Client: The target is a DUF3303 domain-containing protein from Paenibacillus, possibly just one domain of it. Its site mixes oily side chains with charged ones, across helices and strands. How can a binder cover the first kind without stranding the second?

The target sequence is MERFLYTLDFYIMPSKRSQFEKNFEKIMEAHHNHDKGLGHRLTLYRTFVGGDDVLSLSIPMESLGDMDLWMHTPEIVIEYFGEEMGIRILNDYSAAMKVWKSKITKRYEFNTAI

The starting minibinder, 80 residues long, is DLTEEEVKALAKQNFGMDPDDYNSKFTKKTSGNTTVYKFTVEVEDDDEPDPKKIDLVLIEIKSKSGSVVPWFSIGVADSN

In silico complex, binder last:
């Protein structure tokens, strides 16, 4: 069904985990207010075994056009909370992480020879 | 303000992509308190005859206090 998966890996500073979570929830609140009708299913995973210790947000997308929403998160947050508060939320969110990494993966199907 | 090379380094860090490995085009645009840096790259899509044009985007928002808030995203320059 979904041809693409948008993945964000959050490299959260351990001492700032609460700061990250609080501001991430506000960002998601603004998104939910903006896009109530689309019904995106967001899934969060935390590294359990292997790889880097990240919180990973996975966003299934039917098309690359869905990136129009996620590309405009700063504007959505600022519109919802106002410029001063919105910028503070975005700043405190980004400052809680060492880095975040993103990618778009496309569904791969093996051509199974029987 | 960031130079093209600094934005390229951030693209490698945040997207794992080196714009020099793609047919890339760099742009920078400032409007108000927001500066948008883009590398537009061509990415092969085996399901389509033409490559997809993908924007690797860094947005910097300057607060009233003068601090700079970064935002990284991926955009599609040629979506249908």
């Amino acid at each position: 069904m979904e041809r693409f998966l948008y993945t964000l890996d959050f490299y959260i500073m351990p001492s700032k985990r609460s700061q990250f979570e609080k501001n991430f929830e506000k960002i998601m609140e603004a998104h939910h207010n903006h896009d109530k009708g689309l019904g995106h299913r967001l899934t969060l995973y935390r590294t359990f075994v292997g790889g880097d210790d990240v919180l990973s947000l996975s966003i299934p997308m039917e098309s690359l056009g869905d990136m129009d929403l996620w590309m405009h998160t700063p504007e959505i947050v600022i519109e919802y909370f106002g410029e001063e508060m919105g910028i503070r939320i975005l700043n405190d969110y980004s400052a809680a992480m060492k880095v975040w990494k993103s990618k778009i993966t496309k569904r791969y199907e093996f051509n199974t020879a029987i | 303000d960031l130079t093209e090379e600094e934005v390229k380094a951030l693209a490698k860090q945040n997207f794992g992509m080196d714009p020099d490995d793609y047919n890339s085009k760099f742009t920078k645009k400032t409007s108000g308190n927001t500066t948008v840096y883009k590398f537009t790259v061509e990415v092969e899509d085996d399901d389509e005859p033409d490559p997809k044009k993908i924007d690797l985007v860094l947005i910097e928002i300057k607060s009233k206090s003068g601090s700079v808030v970064p935002w990284f995203s991926i955009g599609v320059a040629d979506s249908n």

Consultant: Every structure and outcome here is a prediction, with no binding measured. At the start, the binder's fourth strand supplies much of the nonpolar contact, with W71 against the target's T73, P74, L90, Y93 and W100. Two binder loop aspartates, D45 and D47, pair with the target's K106.

Client: The first candidate is D45S/I74M. How does it compare with the start?

Consultant: Predicted affinity is lower. Methionine in strand 4 adds contact with the target's Y6 and M67, but serine reduces the K106 salt bridge to a hydrogen bond. Losing that charge pair may outweigh the gain, though the two changes are not separated.

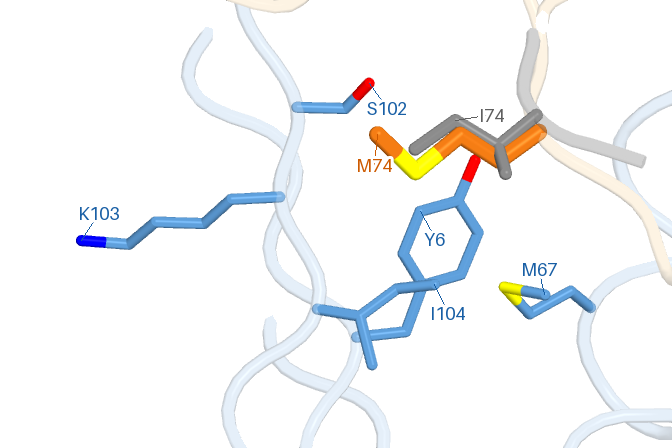
I74M near the target's Y6, M67 and S102 to I104, with the old side chain gray, the new one orange and target residues blue. In every panel, a dashed line is a polar contact in that particular model; some don't hold up in repeat predictions, and the text doesn't count them.

Client: What about D47A, in the same loop?

Consultant: It lowers predicted affinity. Aspartate forms salt bridges with the target's R3 and K106, whereas alanine only grazes R3. The binder's D45 picks up R3, apparently without making up the loss.

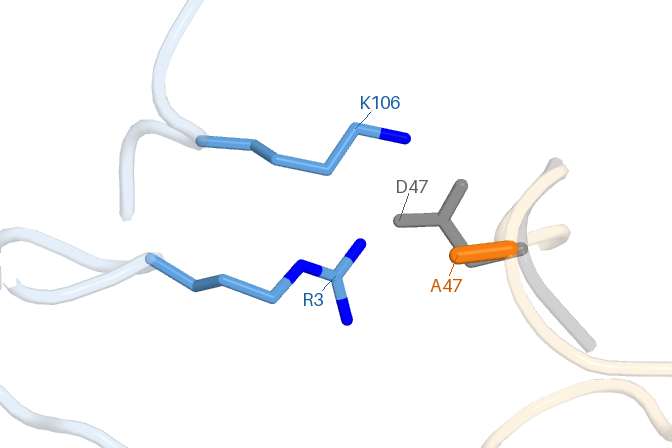
D47A beside the target's R3 and K106.

Client: And D47T?

Consultant: Predicted affinity is about the same. Threonine also gives up both salt bridges, but it hydrogen bonds to the target's K106. Set against alanine, this suggests that a polar partner can suffice here. The starting design stays.

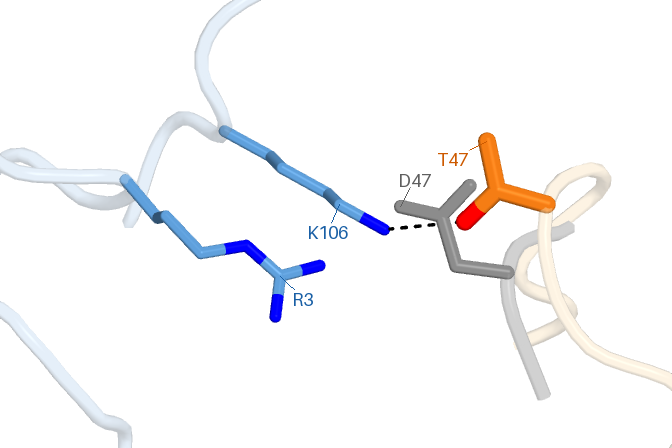
D47T with the target's R3 and K106.

Client: What does K62E/S73A do?

Consultant: The pair is predicted to bind more weakly. Glutamate in strand 3 brushes the target's I87, where lysine had no steady partner, and alanine in strand 4 keeps serine's contact with the target's M71. These contacts leave the drop unexplained.

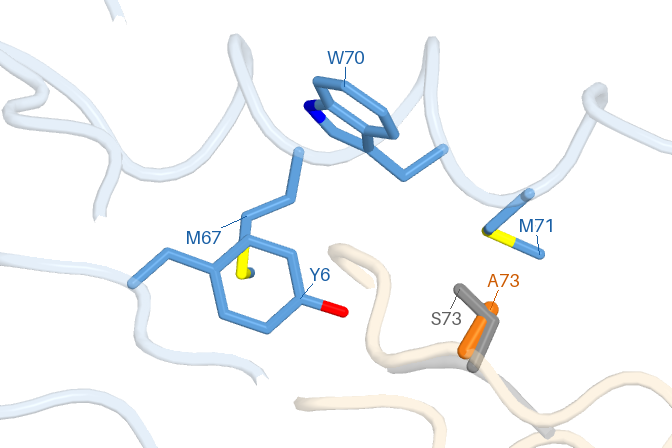
S73A near the target's Y6, M67, W70 and M71.

Client: How does N33H fare?

Consultant: Predicted affinity hardly moves, and the change is not kept. This loop asparagine hydrogen bonds to the target's E83, while histidine scarcely reaches it, so that bond seems dispensable.

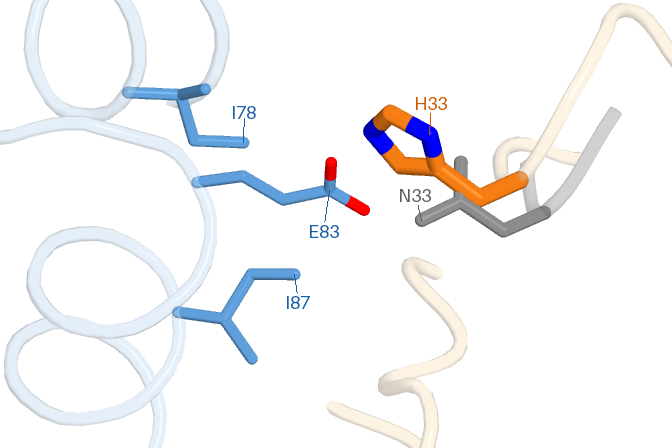
N33H near the target's I78, E83 and I87.

Client: Suppose we combine F15Y/D46N/I74M?

Consultant: The prediction is essentially level, so the start remains the best design so far. Tyrosine in helix 1 sits more fully against the target's S102, loop position 46 stays at the fringe of K106, and methionine again reaches Y6 and M67. Extra contact need not bring extra predicted affinity.

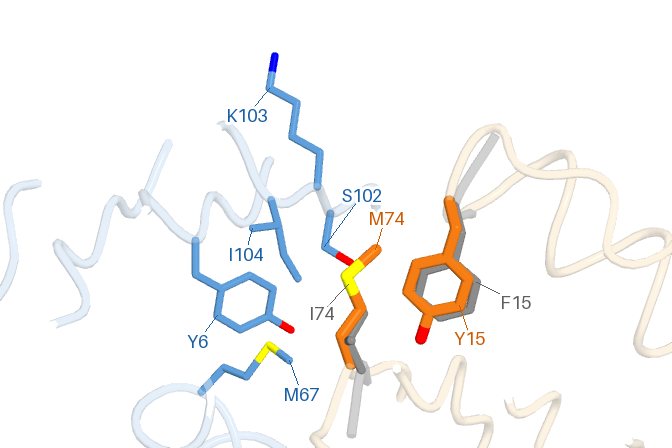
I74M and F15Y with the target's Y6, M67 and S102 to I104.

Client: What happens with I59K?

Consultant: Predicted affinity is higher, making this the best design so far. Isoleucine in strand 3 only skims the target's M71. Lysine hydrogen bonds to that residue's backbone and forms a salt bridge with the target's E75. Its long, charged side chain probably satisfies polar groups that isoleucine cannot.

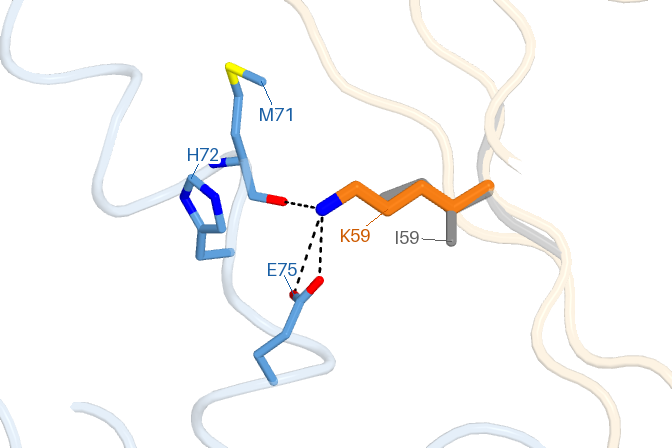
I59K beside the target's M71, H72 and E75.

Client: Building on that, what about Q13H/I54M?

Consultant: Predicted affinity falls. Histidine in helix 1 rests on the target's V99 as glutamine does, and methionine in strand 3 makes fuller contact with the target's L64 than isoleucine. Nothing there accounts for the decline.

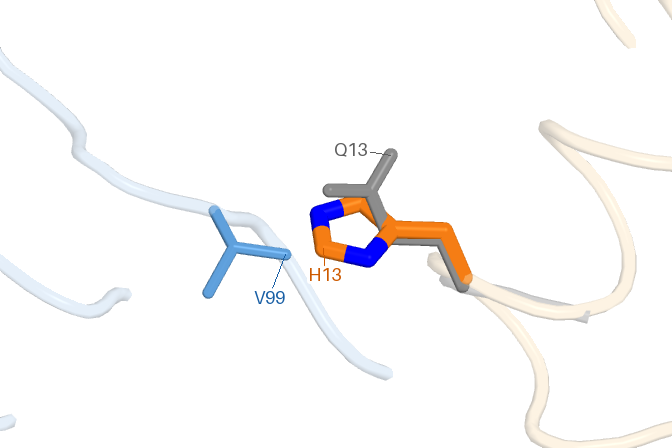
Q13H next to the target's V99.

Client: And V69L, in strand 4?

Consultant: Here predicted affinity is lower. Leucine meets the target's L90 and N91 just as valine does, but the binder's I61 loses contact with the target's I87. The larger side chain may disturb the neighboring fit.

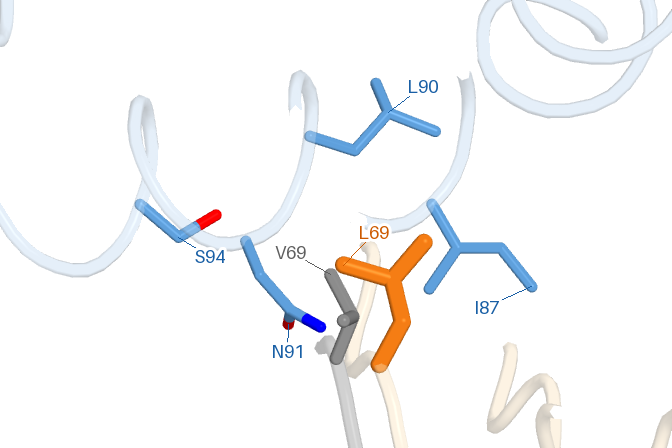
V69L among the target's I87, L90, N91 and S94.

Client: What does S67L bring?

Consultant: Higher predicted affinity, so it joins I59K. Serine in strand 4 has no consistent partner, while leucine lies against the target's N91, plausibly extending the buried surface along that helix.

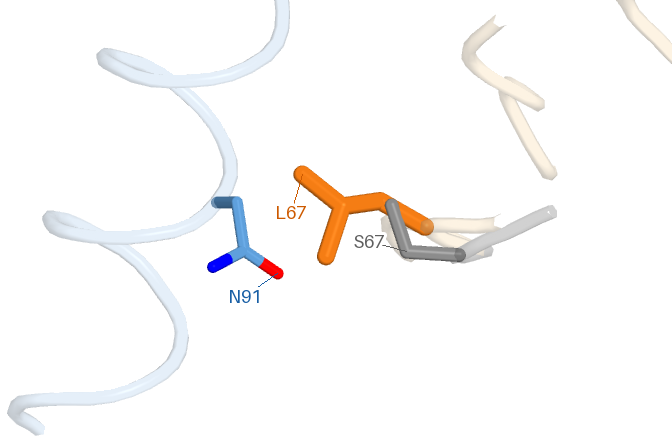
S67L beside the target's N91.

Client: How about K62M?

Consultant: Predicted affinity is far lower. Lysine only brushes the target's I87, and methionine has no steady contact. The binder's W71 also loses the target's I27, while its I74 gains other contacts. The direct contacts do not explain so large a drop, which may be an indirect effect.

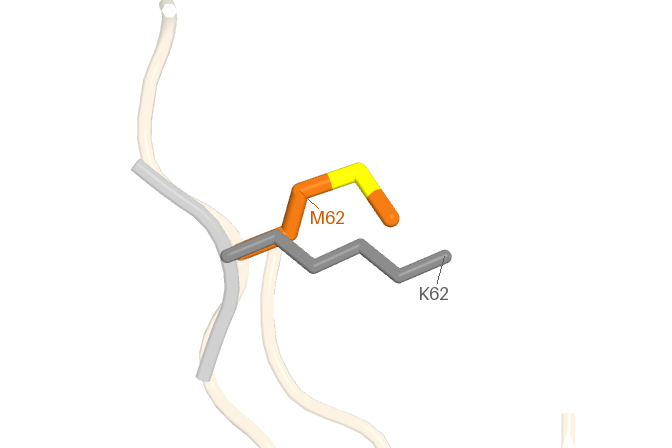
K62M, with no target residue near enough to draw.

Client: What comes of D46P/F72L/V76P?

Consultant: Predicted affinity rises, and all three are carried forward. In strand 4, P76 touches the target's M67 as well as L64, while L72 has less contact with the target's W100 than phenylalanine. Loop position 46 loses its faint touch on K106. Proline might help by covering nonpolar surface or stiffening the backbone, but no single change can take the credit.

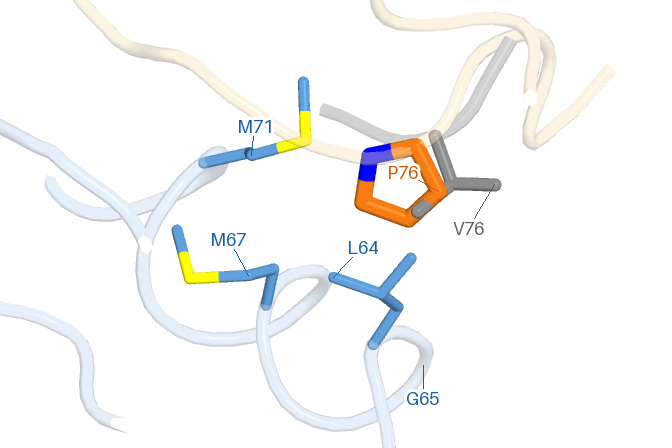
V76P near the target's L64, G65, M67 and M71.

Client: And N14W/D47Q/S79H?

Consultant: That candidate has lower predicted affinity. Tryptophan in helix 1 leans on the target's V99 and W100 but lacks asparagine's hydrogen bond to the W100 backbone. Glutamine trades the K106 salt bridge for a hydrogen bond, and loop position 79 stays marginal. Since threonine is tolerated at 47, the lost bond at 14 is a plausible but unproven cause.

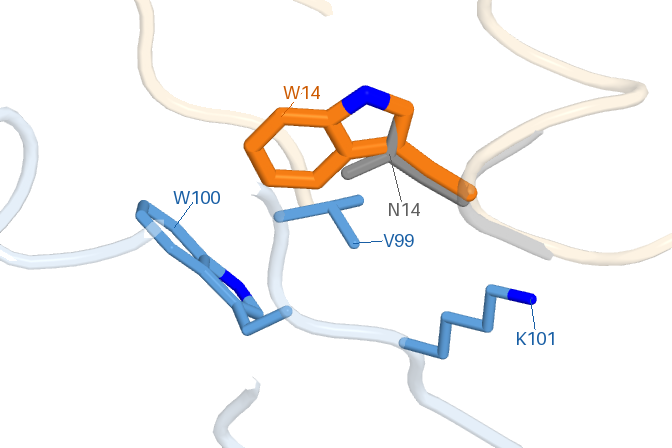
N14W by the target's V99, W100 and K101.

Client: What about N14H/V69L?

Consultant: Together they raise predicted affinity, and both are kept. Histidine retains asparagine's hydrogen bonds to the target's W100 and S102 backbone, adds another to W100 and nestles against it. The binder's F15 also settles onto W100 and S102. Leucine now meets the target's P74, I87 and L90, as the binder's I61 shifts to I78. V69L alone was unfavorable in an earlier design, so histidine may be responsible, or leucine may suit its new surroundings.

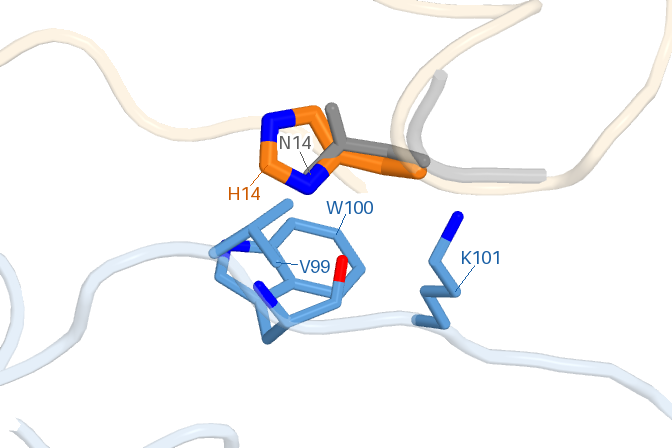
N14H by the target's V99, W100 and K101.

Client: What is the effect of S63E?

Consultant: Predicted affinity drops sharply. This strand 3 serine lies against the target's E83 and hydrogen bonds to E84. Glutamate loses both and touches I87 instead, and the binder's K64 loses its backbone bond to E83. Repulsion from the two target acids is a likely reason.

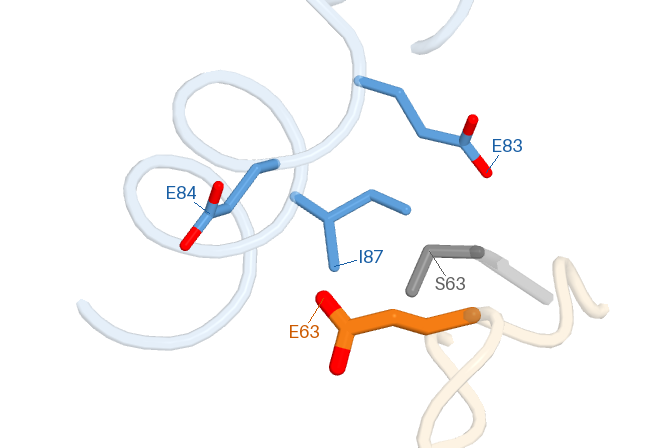
S63E near the target's E83, E84 and I87.

Client: And E48K/L72K?

Consultant: Predicted affinity is much lower. Loop position 48 has no steady contact either way. Leucine 72 by now rests on the target's W100, which lysine scarcely reaches, and the binder's H14 and F15 also lose contacts there. A charge may disrupt this cluster, though E48K could contribute.

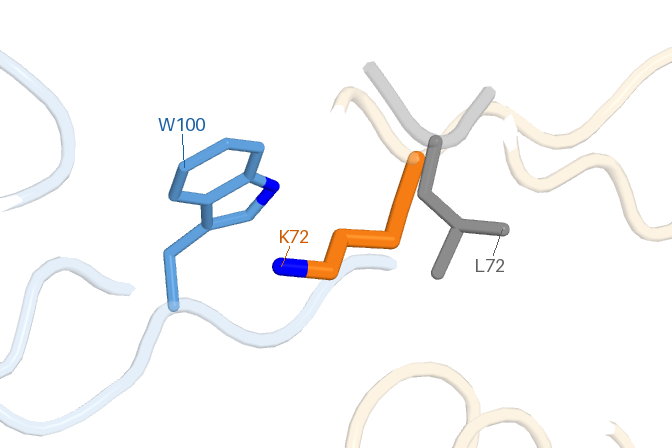
L72K beside the target's W100.

Client: Which design is best overall?

Consultant: The one carrying N14H/D46P/I59K/S67L/V69L/F72L/V76P. Its predicted affinity is far higher than the start's, and its modelled interface is confident.

Its sequence is DLTEEEVKALAKQHFGMDPDDYNSKFTKKTSGNTTVYKFTVEVEDPDEPDPKKIDLVLKEIKSKSGLVLPWLSIGPADSN

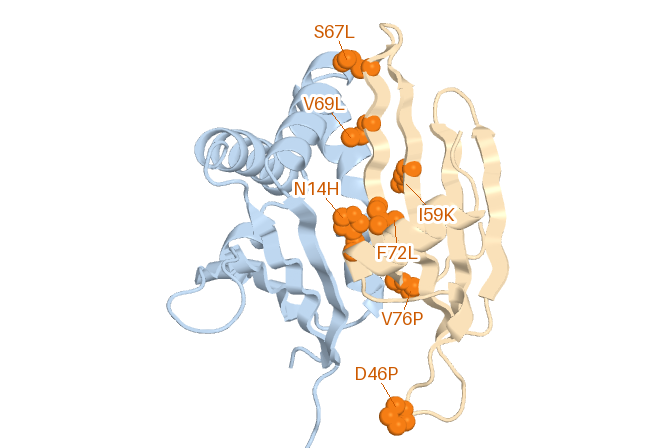
The final complex, with the target pale blue, the binder pale orange and side chains that differ from the start as orange spheres.

Client: So what does this target want from a binder?

Consultant: The predictions favor a largely nonpolar fourth strand. Binder residues L67, L69 and W71 cover the target's helical surface around P74, I87 and L90, while P76 meets L64 and M67. The target's W100 is surrounded by the binder's L72, F15 and H14, the last supplying both a ring and hydrogen bonds.

Charged target residues call for matched partners: lysine at binder position 59 for E75, a small neutral serine at 63 for E83 and E84, and aspartates at 45 and 47 for K106, with threonine tolerated at 47. The predictions argue against alanine at 47, an acid at 63 and methionine in place of K62. Less certainly, because other changes came with them, they disfavor tryptophan at 14 and lysine at 72.